Scientist: How does this starting nanobody sit on its target, an HNH endonuclease from Cyanophyceae, or possibly one domain of it?

The target sequence is MGRHPQVNQRVVLLLKRQKGICPFCRLFFRDRDLLEIDHIIPRSQGGLDEFKNLQLLHRHCHDAKSAKDSR

The nanobody starts as QVQLVESGGGLVQAGGSLRLSCAASGITSSIIAMGWYRQAPGKERELVAGIVIDDGNTYYADSVKGRFTISRDNAKNTVYLQMNSLKPEDTAVYYCAAVVGSSGLSLYWGQGTQVTVSS

Computed backbone of the complex, before any changes:
Amino acid sequence: MGRHPQVNQRVVLLLKRQKGICPFCRLFFRDRDLLEIDHIIPRSQGGLDEFKNLQLLHRHCHDAKSAKDSR
Amino acid sequence: QVQLVESGGGLVQAGGSLRLSCAASGITSSIIAMGWYRQAPGKERELVAGIVIDDGNTYYADSVKGRFTISRDNAKNTVYLQMNSLKPEDTAVYYCAAVVGSSGLSLYWGQGTQVTVSS
């Protein structure tokens, strides 16, 4: 589980890399959006816990992706 | 409920300076990070500067590095953007953003403040 300082750094860096866009739905993060840090390749499928395998998603997009990944 | 209030925008000649402020209110949980985005007409919104609150680390877009400085008031939920050596391409609406963490991550935006740099 990400610790507070690591989560905070990753959030800023991901927002910079993604230009404020959710890569799942391709929409901008809007005011009051709920966000989740997501492993692009899930850890259960061999994905590593490293920055290149992370993305920031809307919570609802994260839930949708998680459902797809577990099929 | 969290609210972000920006101030300090305006019209300035190229080579000049402006200082933007963003005050966060309604804080009921921890602010994780604050930052500034800008959007010029016909362009995508881009991150200008960000600061991680607990470790103080700062991040800048390449186009503003060395000219802009993000800082915060240790006693307040306020961040500043000192903008020096302004260029016409810095003309944009500047938005304050905050990420707040409690049981999850929430993103908040300010209303935006116009910065116009004349040549």

Colleague: Every structure and outcome here is a prediction, with nothing measured. Numbering is sequential along each chain, not by an antibody scheme. The binder's CDR1 and CDR2 lie against a target helix carrying N8, Q9, V12 and L13. CDR3 makes backbone hydrogen bonds to target strand residues R32, D33 and L35, while framework W109 meets the target's F29 to D31 loop.

Scientist: Each trial makes replacements in the best binder so far, the incumbent. In CDR3, L105 rests on target L35, and S106 only grazes target D33 and L34. Does L105F+S106I help, hurt or do neither?

Colleague: It is predicted to help, and becomes the incumbent. F105 keeps the backbone bond to L35 and adds target V7, V11 and I37, while I106 lies against target R32 and L34. Both plausibly bury more nonpolar surface, but this trial cannot divide the credit.

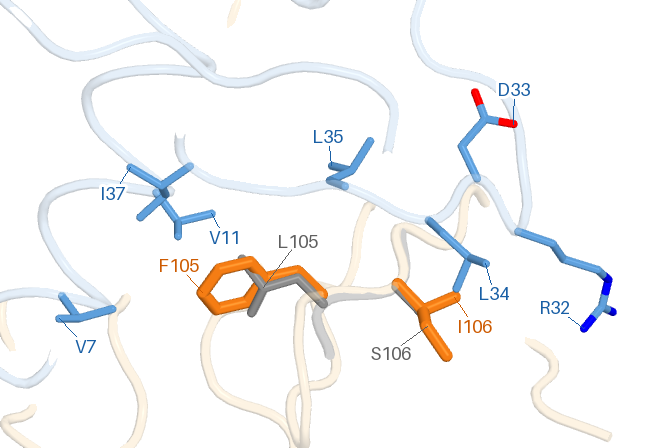
L105F+S106I near target V11, R32, L34 and L35, with old side chains gray, new ones orange and target residues blue. Only one of the repeated predictions is pictured each time, with dashes for its possible hydrogen bonds; the description keeps to bonds found in a majority of the models.

Scientist: F105 now touches target V7, V11, L35 and I37. How would binding shift with F105Y?

Colleague: It probably would not shift, so the incumbent stays. The modelled tyrosine keeps those contacts except V7, and its hydroxyl seems to add nothing.

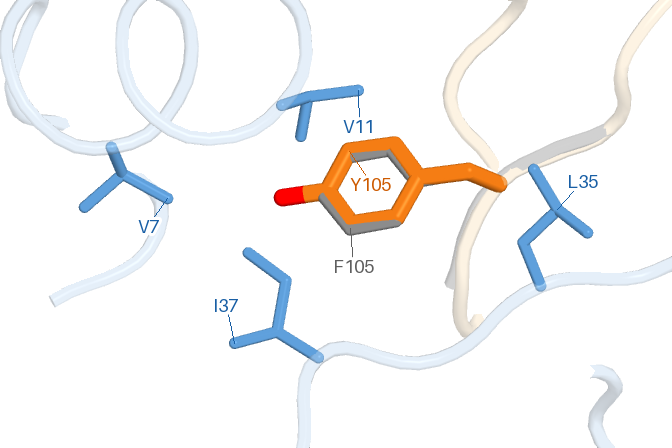
F105Y beside target V7, V11, L35 and I37.

Scientist: In CDR2, V52 nestles against target N8, Q9 and V12. Would V52Y bind any differently?

Colleague: Yes, far more weakly by prediction, and the model cannot place the nanobody reliably. Valine sits close against the helix, so a tyrosine ring probably lacks room.

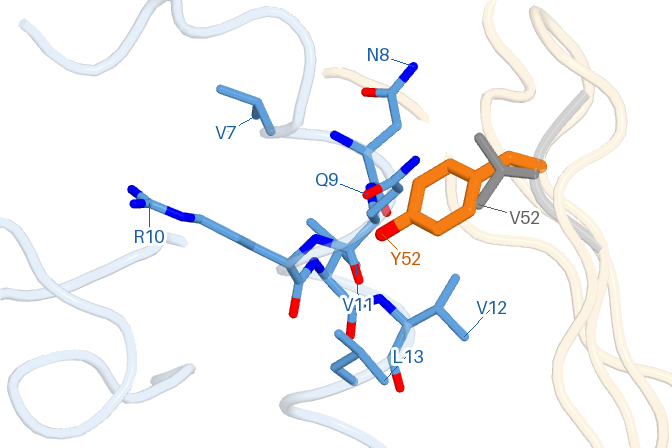
V52Y laid onto the incumbent's pose, by target N8, Q9 and V12.

Scientist: Consider Y59L, where the tyrosine covers target V12 and L13. Does it raise, lower or preserve binding?

Colleague: It preserves predicted binding, and is not kept. Leucine covers the same pair and reaches target K16, so this nonpolar patch apparently needs no ring.

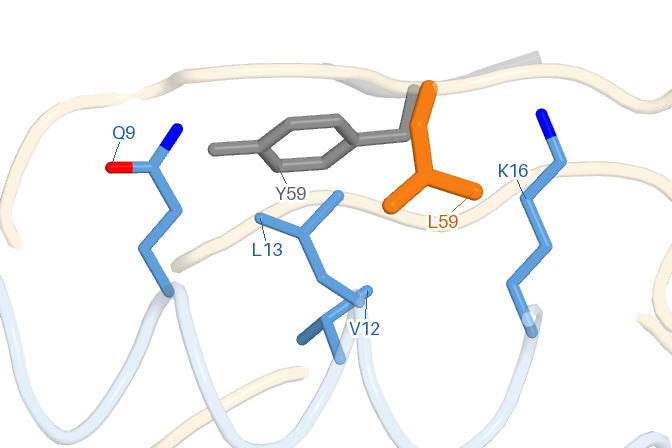
Y59L beside target V12, L13 and K16.

Scientist: L107 touches target F29, and its backbone bonds to target R32 and D33. Does L107W bind less well than the incumbent?

Colleague: Yes, far less well in the prediction, with no trustworthy arrangement of the complex. The rigid indole may be too large to fit while that backbone pairing holds.

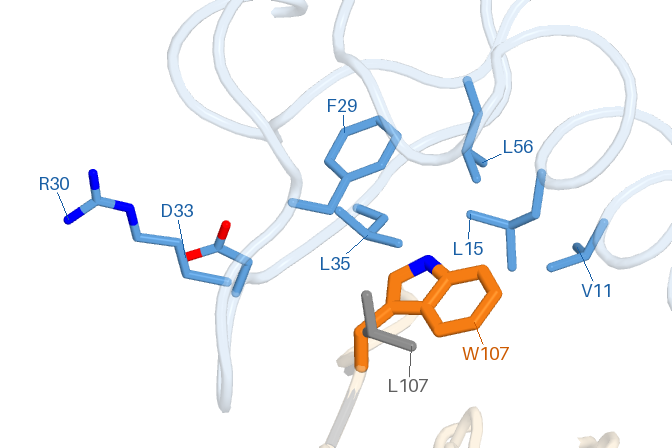
L107W laid onto the incumbent's pose, among target L15, F29, D33 and L35.

Scientist: F105L would undo one earlier replacement, removing the ring from target V7, V11, L35 and I37. How do you rate it?

Colleague: Neutral, as computed, so F105 stays. Leucine retains only L35, including the backbone bond. Since this variant differs from the start by S106I alone, isoleucine probably supplied most of the earlier gain.

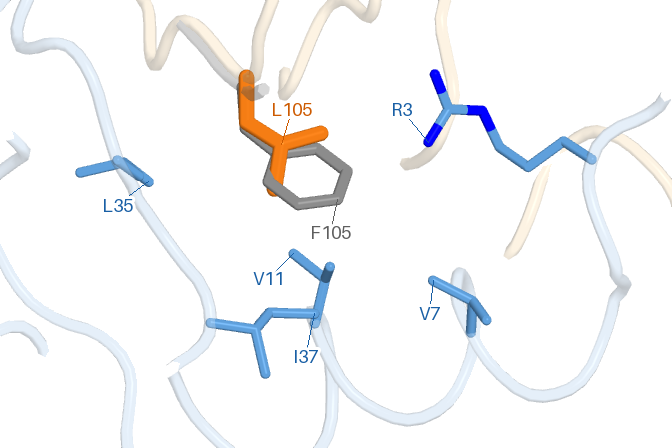
F105L beside target V7, V11, L35 and I37.

Scientist: The backbone of S103 bonds to target R59, and G104 skims target L35, E36 and R59. What would S103N+G104A do to binding?

Colleague: Probably nothing, and the incumbent stands. N103 makes no lasting contact and A104 still only skims, though binder I32 gains target V11. The lost bond seems dispensable, or is offset.

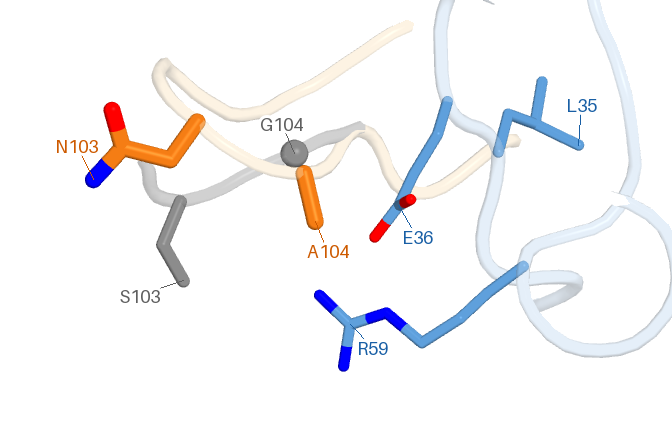
S103N+G104A near target L35, E36 and R59.

Scientist: Binder Y59 lies over target V12 and L13, and Y108 leans on target R32. Would Y59E+Y108E make a difference?

Colleague: Yes, predicted binding weakens, although E59 forms a salt bridge with target K16 and E108 with target R32. E108 also approaches the like charge of target D31. That repulsion, or the cost of stripping water from carboxylates, may outweigh the bridges.

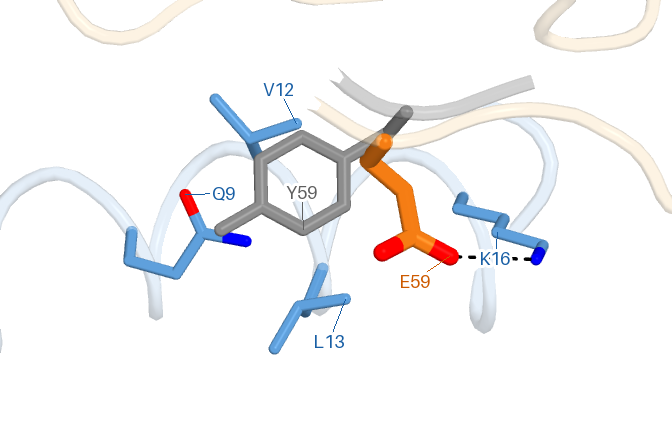
Y59E beside target V12, L13 and K16.

Scientist: Consider D55N+L107M. D55 hydrogen-bonds to target Q9, while L107 touches target F29. Which way does binding go?

Colleague: Up, in the prediction, making this the incumbent. M107 keeps its backbone bonds and settles against target L15 and L35. N55 hardly meets Q9, but binder N57 now bonds to it, and I32 gains target V11. Flexible methionine may fit this nonpolar site better, though neither replacement is tested alone.

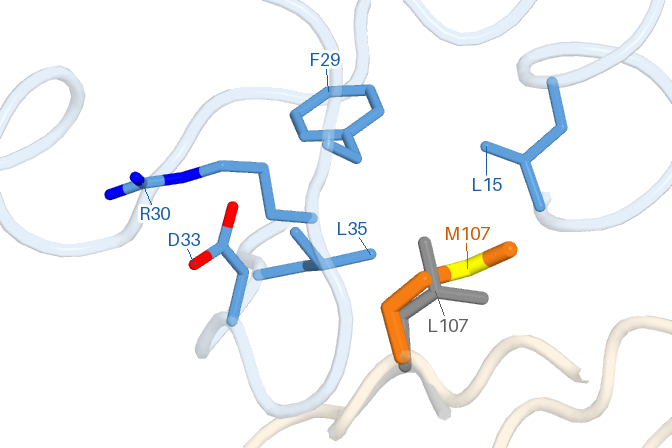
L107M among target L15, F29, D33 and L35.

Scientist: Y59 now hydrogen-bonds to target Q9 besides covering V12 and L13, and Y108 still leans on target R32. Does Y59F+Y108W bind less well?

Colleague: Yes, it is predicted to. Both rings keep their packing, but phenylalanine has no hydroxyl for Q9. That could matter, yet leucine was tolerated there earlier, so W108 may be responsible. The contacts do not settle it.

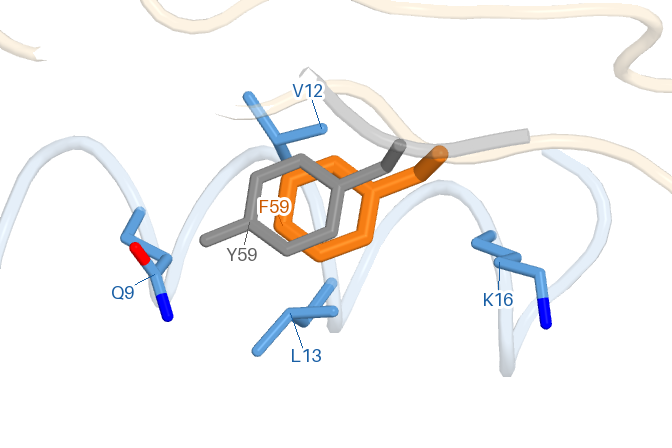
Y59F beside target Q9, V12 and L13.

Scientist: Rate Y59Q+F105L. The tyrosine touches target Q9, V12 and L13, and the phenylalanine target R3, V11, L35 and I37.

Colleague: The prediction is neutral, so neither is kept. Q59 still covers V12 and L13 and hydrogen-bonds to target K16 instead of Q9, while L105 holds L35 and I37. Both positions seem accommodating.

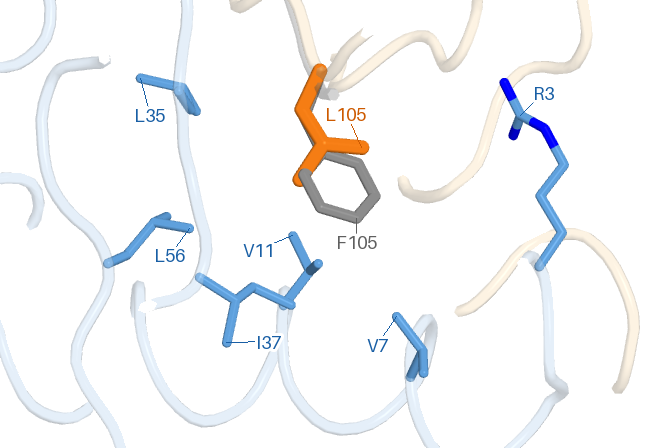
F105L beside target R3, V11, L35 and I37.

Scientist: In CDR1, I32 touches target N8 and V11, and in CDR2, D54 hydrogen-bonds to N8. How would binding respond to I32F+D54N?

Colleague: It would likely weaken greatly. F32 loses V11, and N54 merely brushes target H4, P5 and N8. The bond from S103 to target R59 also goes. Either replacement could have loosened the hold on the helix.

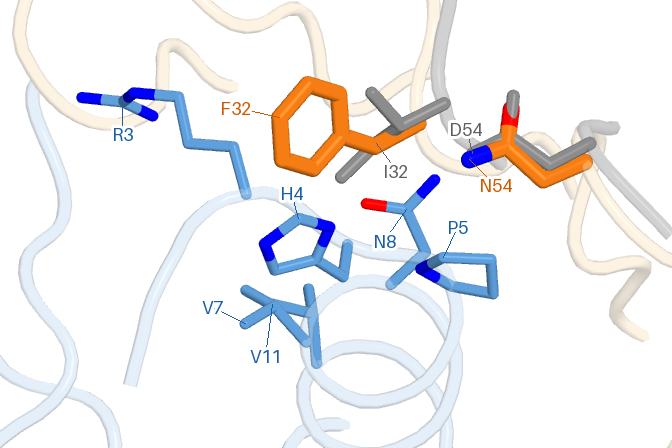
I32F+D54N near target H4, P5, N8 and V11.

Scientist: V52 meets target N8, Q9 and V12, and M107 meets target L15 and L35. Would V52I+M107A change binding?

Colleague: Yes, it is expected to be far weaker. I52 loses V12, A107 keeps only its backbone bonds, and binder I32, N57 and S103 lose contacts too. Alanine probably leaves a hollow, and isoleucine may nudge the helix away, but their shares are unknown.

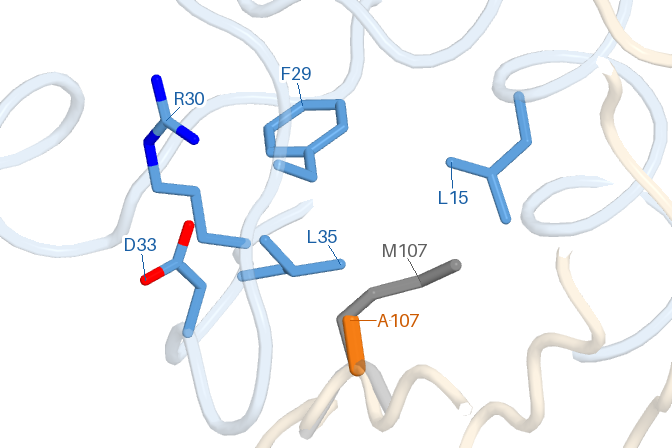
M107A among target L15, F29, D33 and L35.

Scientist: Consider I32W+S102Y. I32 lies against target N8 and V11, and the backbone of S102 bonds to target R3. Is binding raised, lowered or preserved?

Colleague: Lowered sharply, as modelled, and no dependable complex emerges. Crowding by either large ring is plausible, but there are no contacts to confirm it.

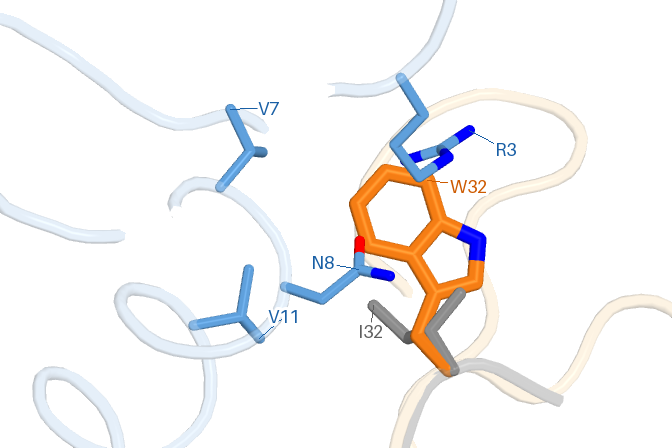
I32W laid onto the incumbent's pose, near target R3, N8 and V11.

Scientist: G104 makes only glancing contact with target R3, L35, E36 and R59. Does G104V bind less well?

Colleague: No, it is predicted to bind better, and becomes the incumbent. Valine presses against target L34, E36 and R59. N55 gains a bond to target Q9, while S103 loses its bond to R59. Valine probably fills space that glycine and alanine leave open, and its branched shape suits an extended backbone.

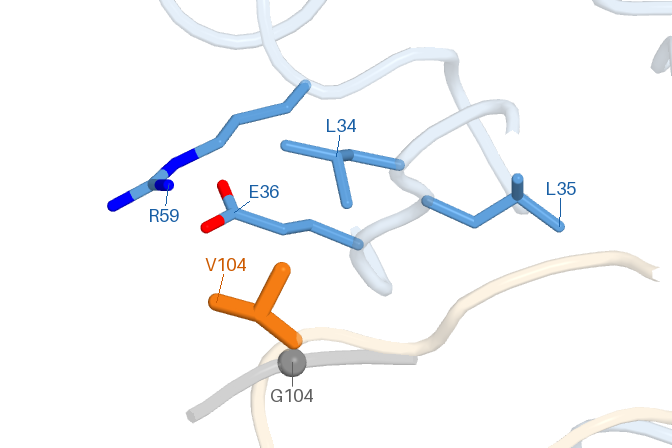
G104V beside target L34, E36 and R59.

Scientist: I32 touches target N8 and V11, and F105 covers target V11, L35 and I37. How does I32V+F105K rate?

Colleague: It hurts badly in the prediction. V32 loses V11, K105 packs only against V11, and binder N55, N57 and Y59 all lose their bonds to target Q9. A charge on that nonpolar patch is a likely cost, though I32V may contribute.

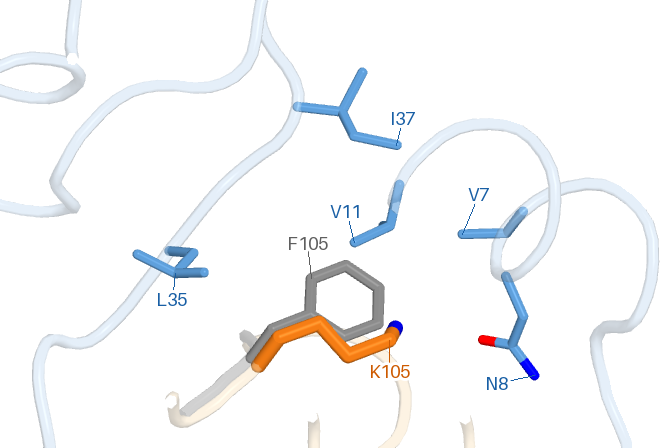
F105K beside target V11, L35 and I37.

Scientist: D54 bonds to target N8, and I106 rests on target R32 and L34. Where would D54K+I106S take binding?

Colleague: It would likely weaken. K54 finds no stable partner, and S106 only grazes target D33 and L34. That fits the earlier evidence for isoleucine, but losing the N8 bond could also count.

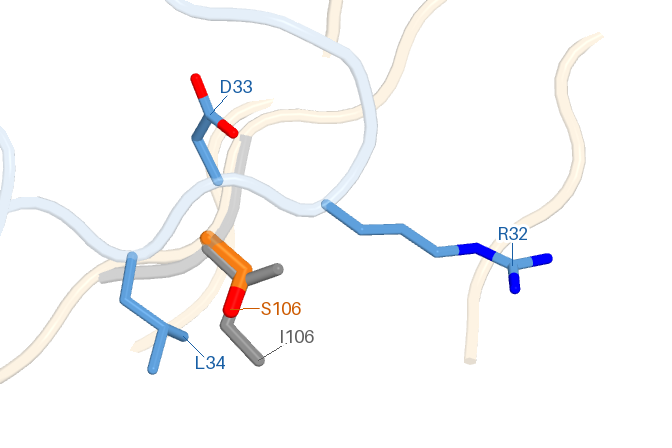
I106S beside target R32, D33 and L34.

Scientist: I32 meets target N8 and V11, while binder A33 scarcely reaches target V12. Would I32T+A33V bind differently?

Colleague: No, essentially the same by prediction, so the incumbent remains. T32 keeps only N8. V33 takes up V12, but binder V52 loses V12 and Q9, and N55 loses its Q9 bond. Contact seems redistributed rather than added.

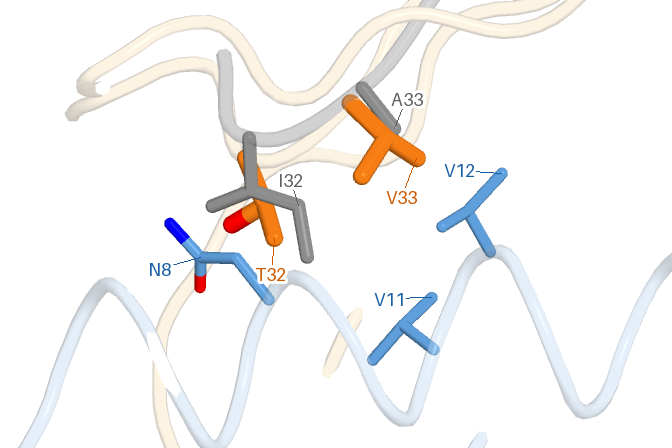
I32T+A33V near target N8, V11 and V12.

Scientist: Consider D54V+F105W, with D54 bonded to target N8 and F105 on target V11, L35 and I37. What happens to binding?

Colleague: Predicted binding falls steeply. W105 adds target R3 and V7, but V54 trades the N8 bond for contact with target P5. N55 also loses its Q9 bond, and V104 loses target E36. Either the missing N8 bond or the bulkier ring could explain it.

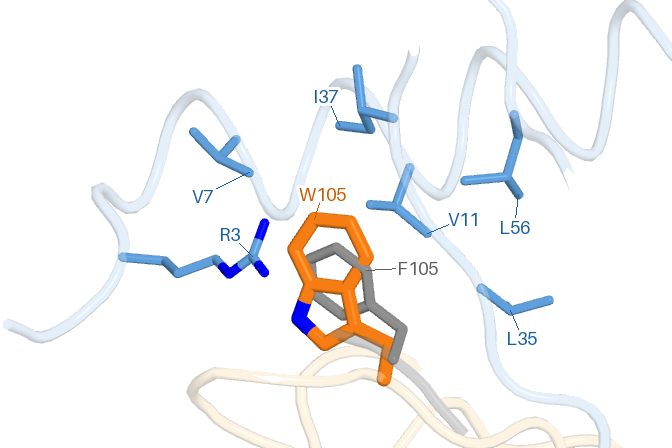
F105W among target R3, V7, V11, L35 and I37.

Scientist: Which design comes out best overall?

Colleague: The one carrying D55N+G104V+L105F+S106I+L107M. It is predicted to bind far better than the start, with a confidently modelled interface.

Its sequence is QVQLVESGGGLVQAGGSLRLSCAASGITSSIIAMGWYRQAPGKERELVAGIVIDNGNTYYADSVKGRFTISRDNAKNTVYLQMNSLKPEDTAVYYCAAVVGSSVFIMYWGQGTQVTVSS

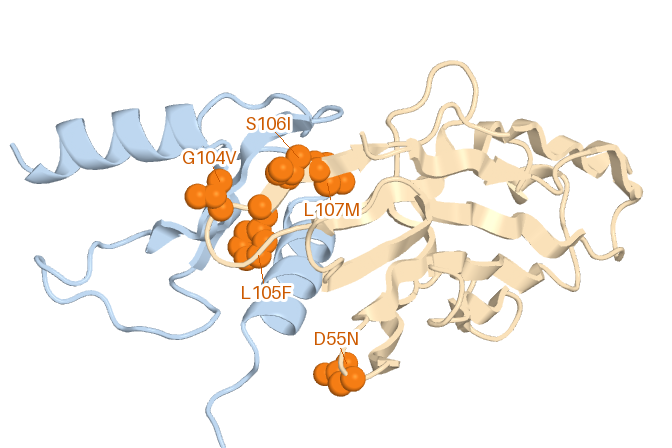
The final complex, with the target pale blue, the binder pale orange and side chains that differ from the start as orange spheres.

Scientist: So what does this target want from a binder?

Colleague: The predictions favor a CDR3 whose backbone pairs with the target strand through positions 105 and 107, dressed with medium-sized nonpolar side chains. Valine at 104 and isoleucine at 106 have the clearest support, with methionine at 107 and phenylalanine, leucine or tyrosine at 105. Beside them, binder Y108 and W109 cover target R32 and the adjoining loop.

Against the helix, they favor compact residues at binder 32 and 52, and aspartate at 54 bonding to target N8. Every variant without that aspartate fares worse, though each carries another replacement. Binder N55, N57 and Y59 bond to target Q9, and position 59 also accepts leucine or glutamine over V12 and L13.

They argue against large rings at binder 52 and 107. Less certainly, because the replacements come in pairs, they disfavor rings at 32, alanine at 107, lysine or tryptophan at 105, and glutamates at 59 and 108, even when those form salt bridges.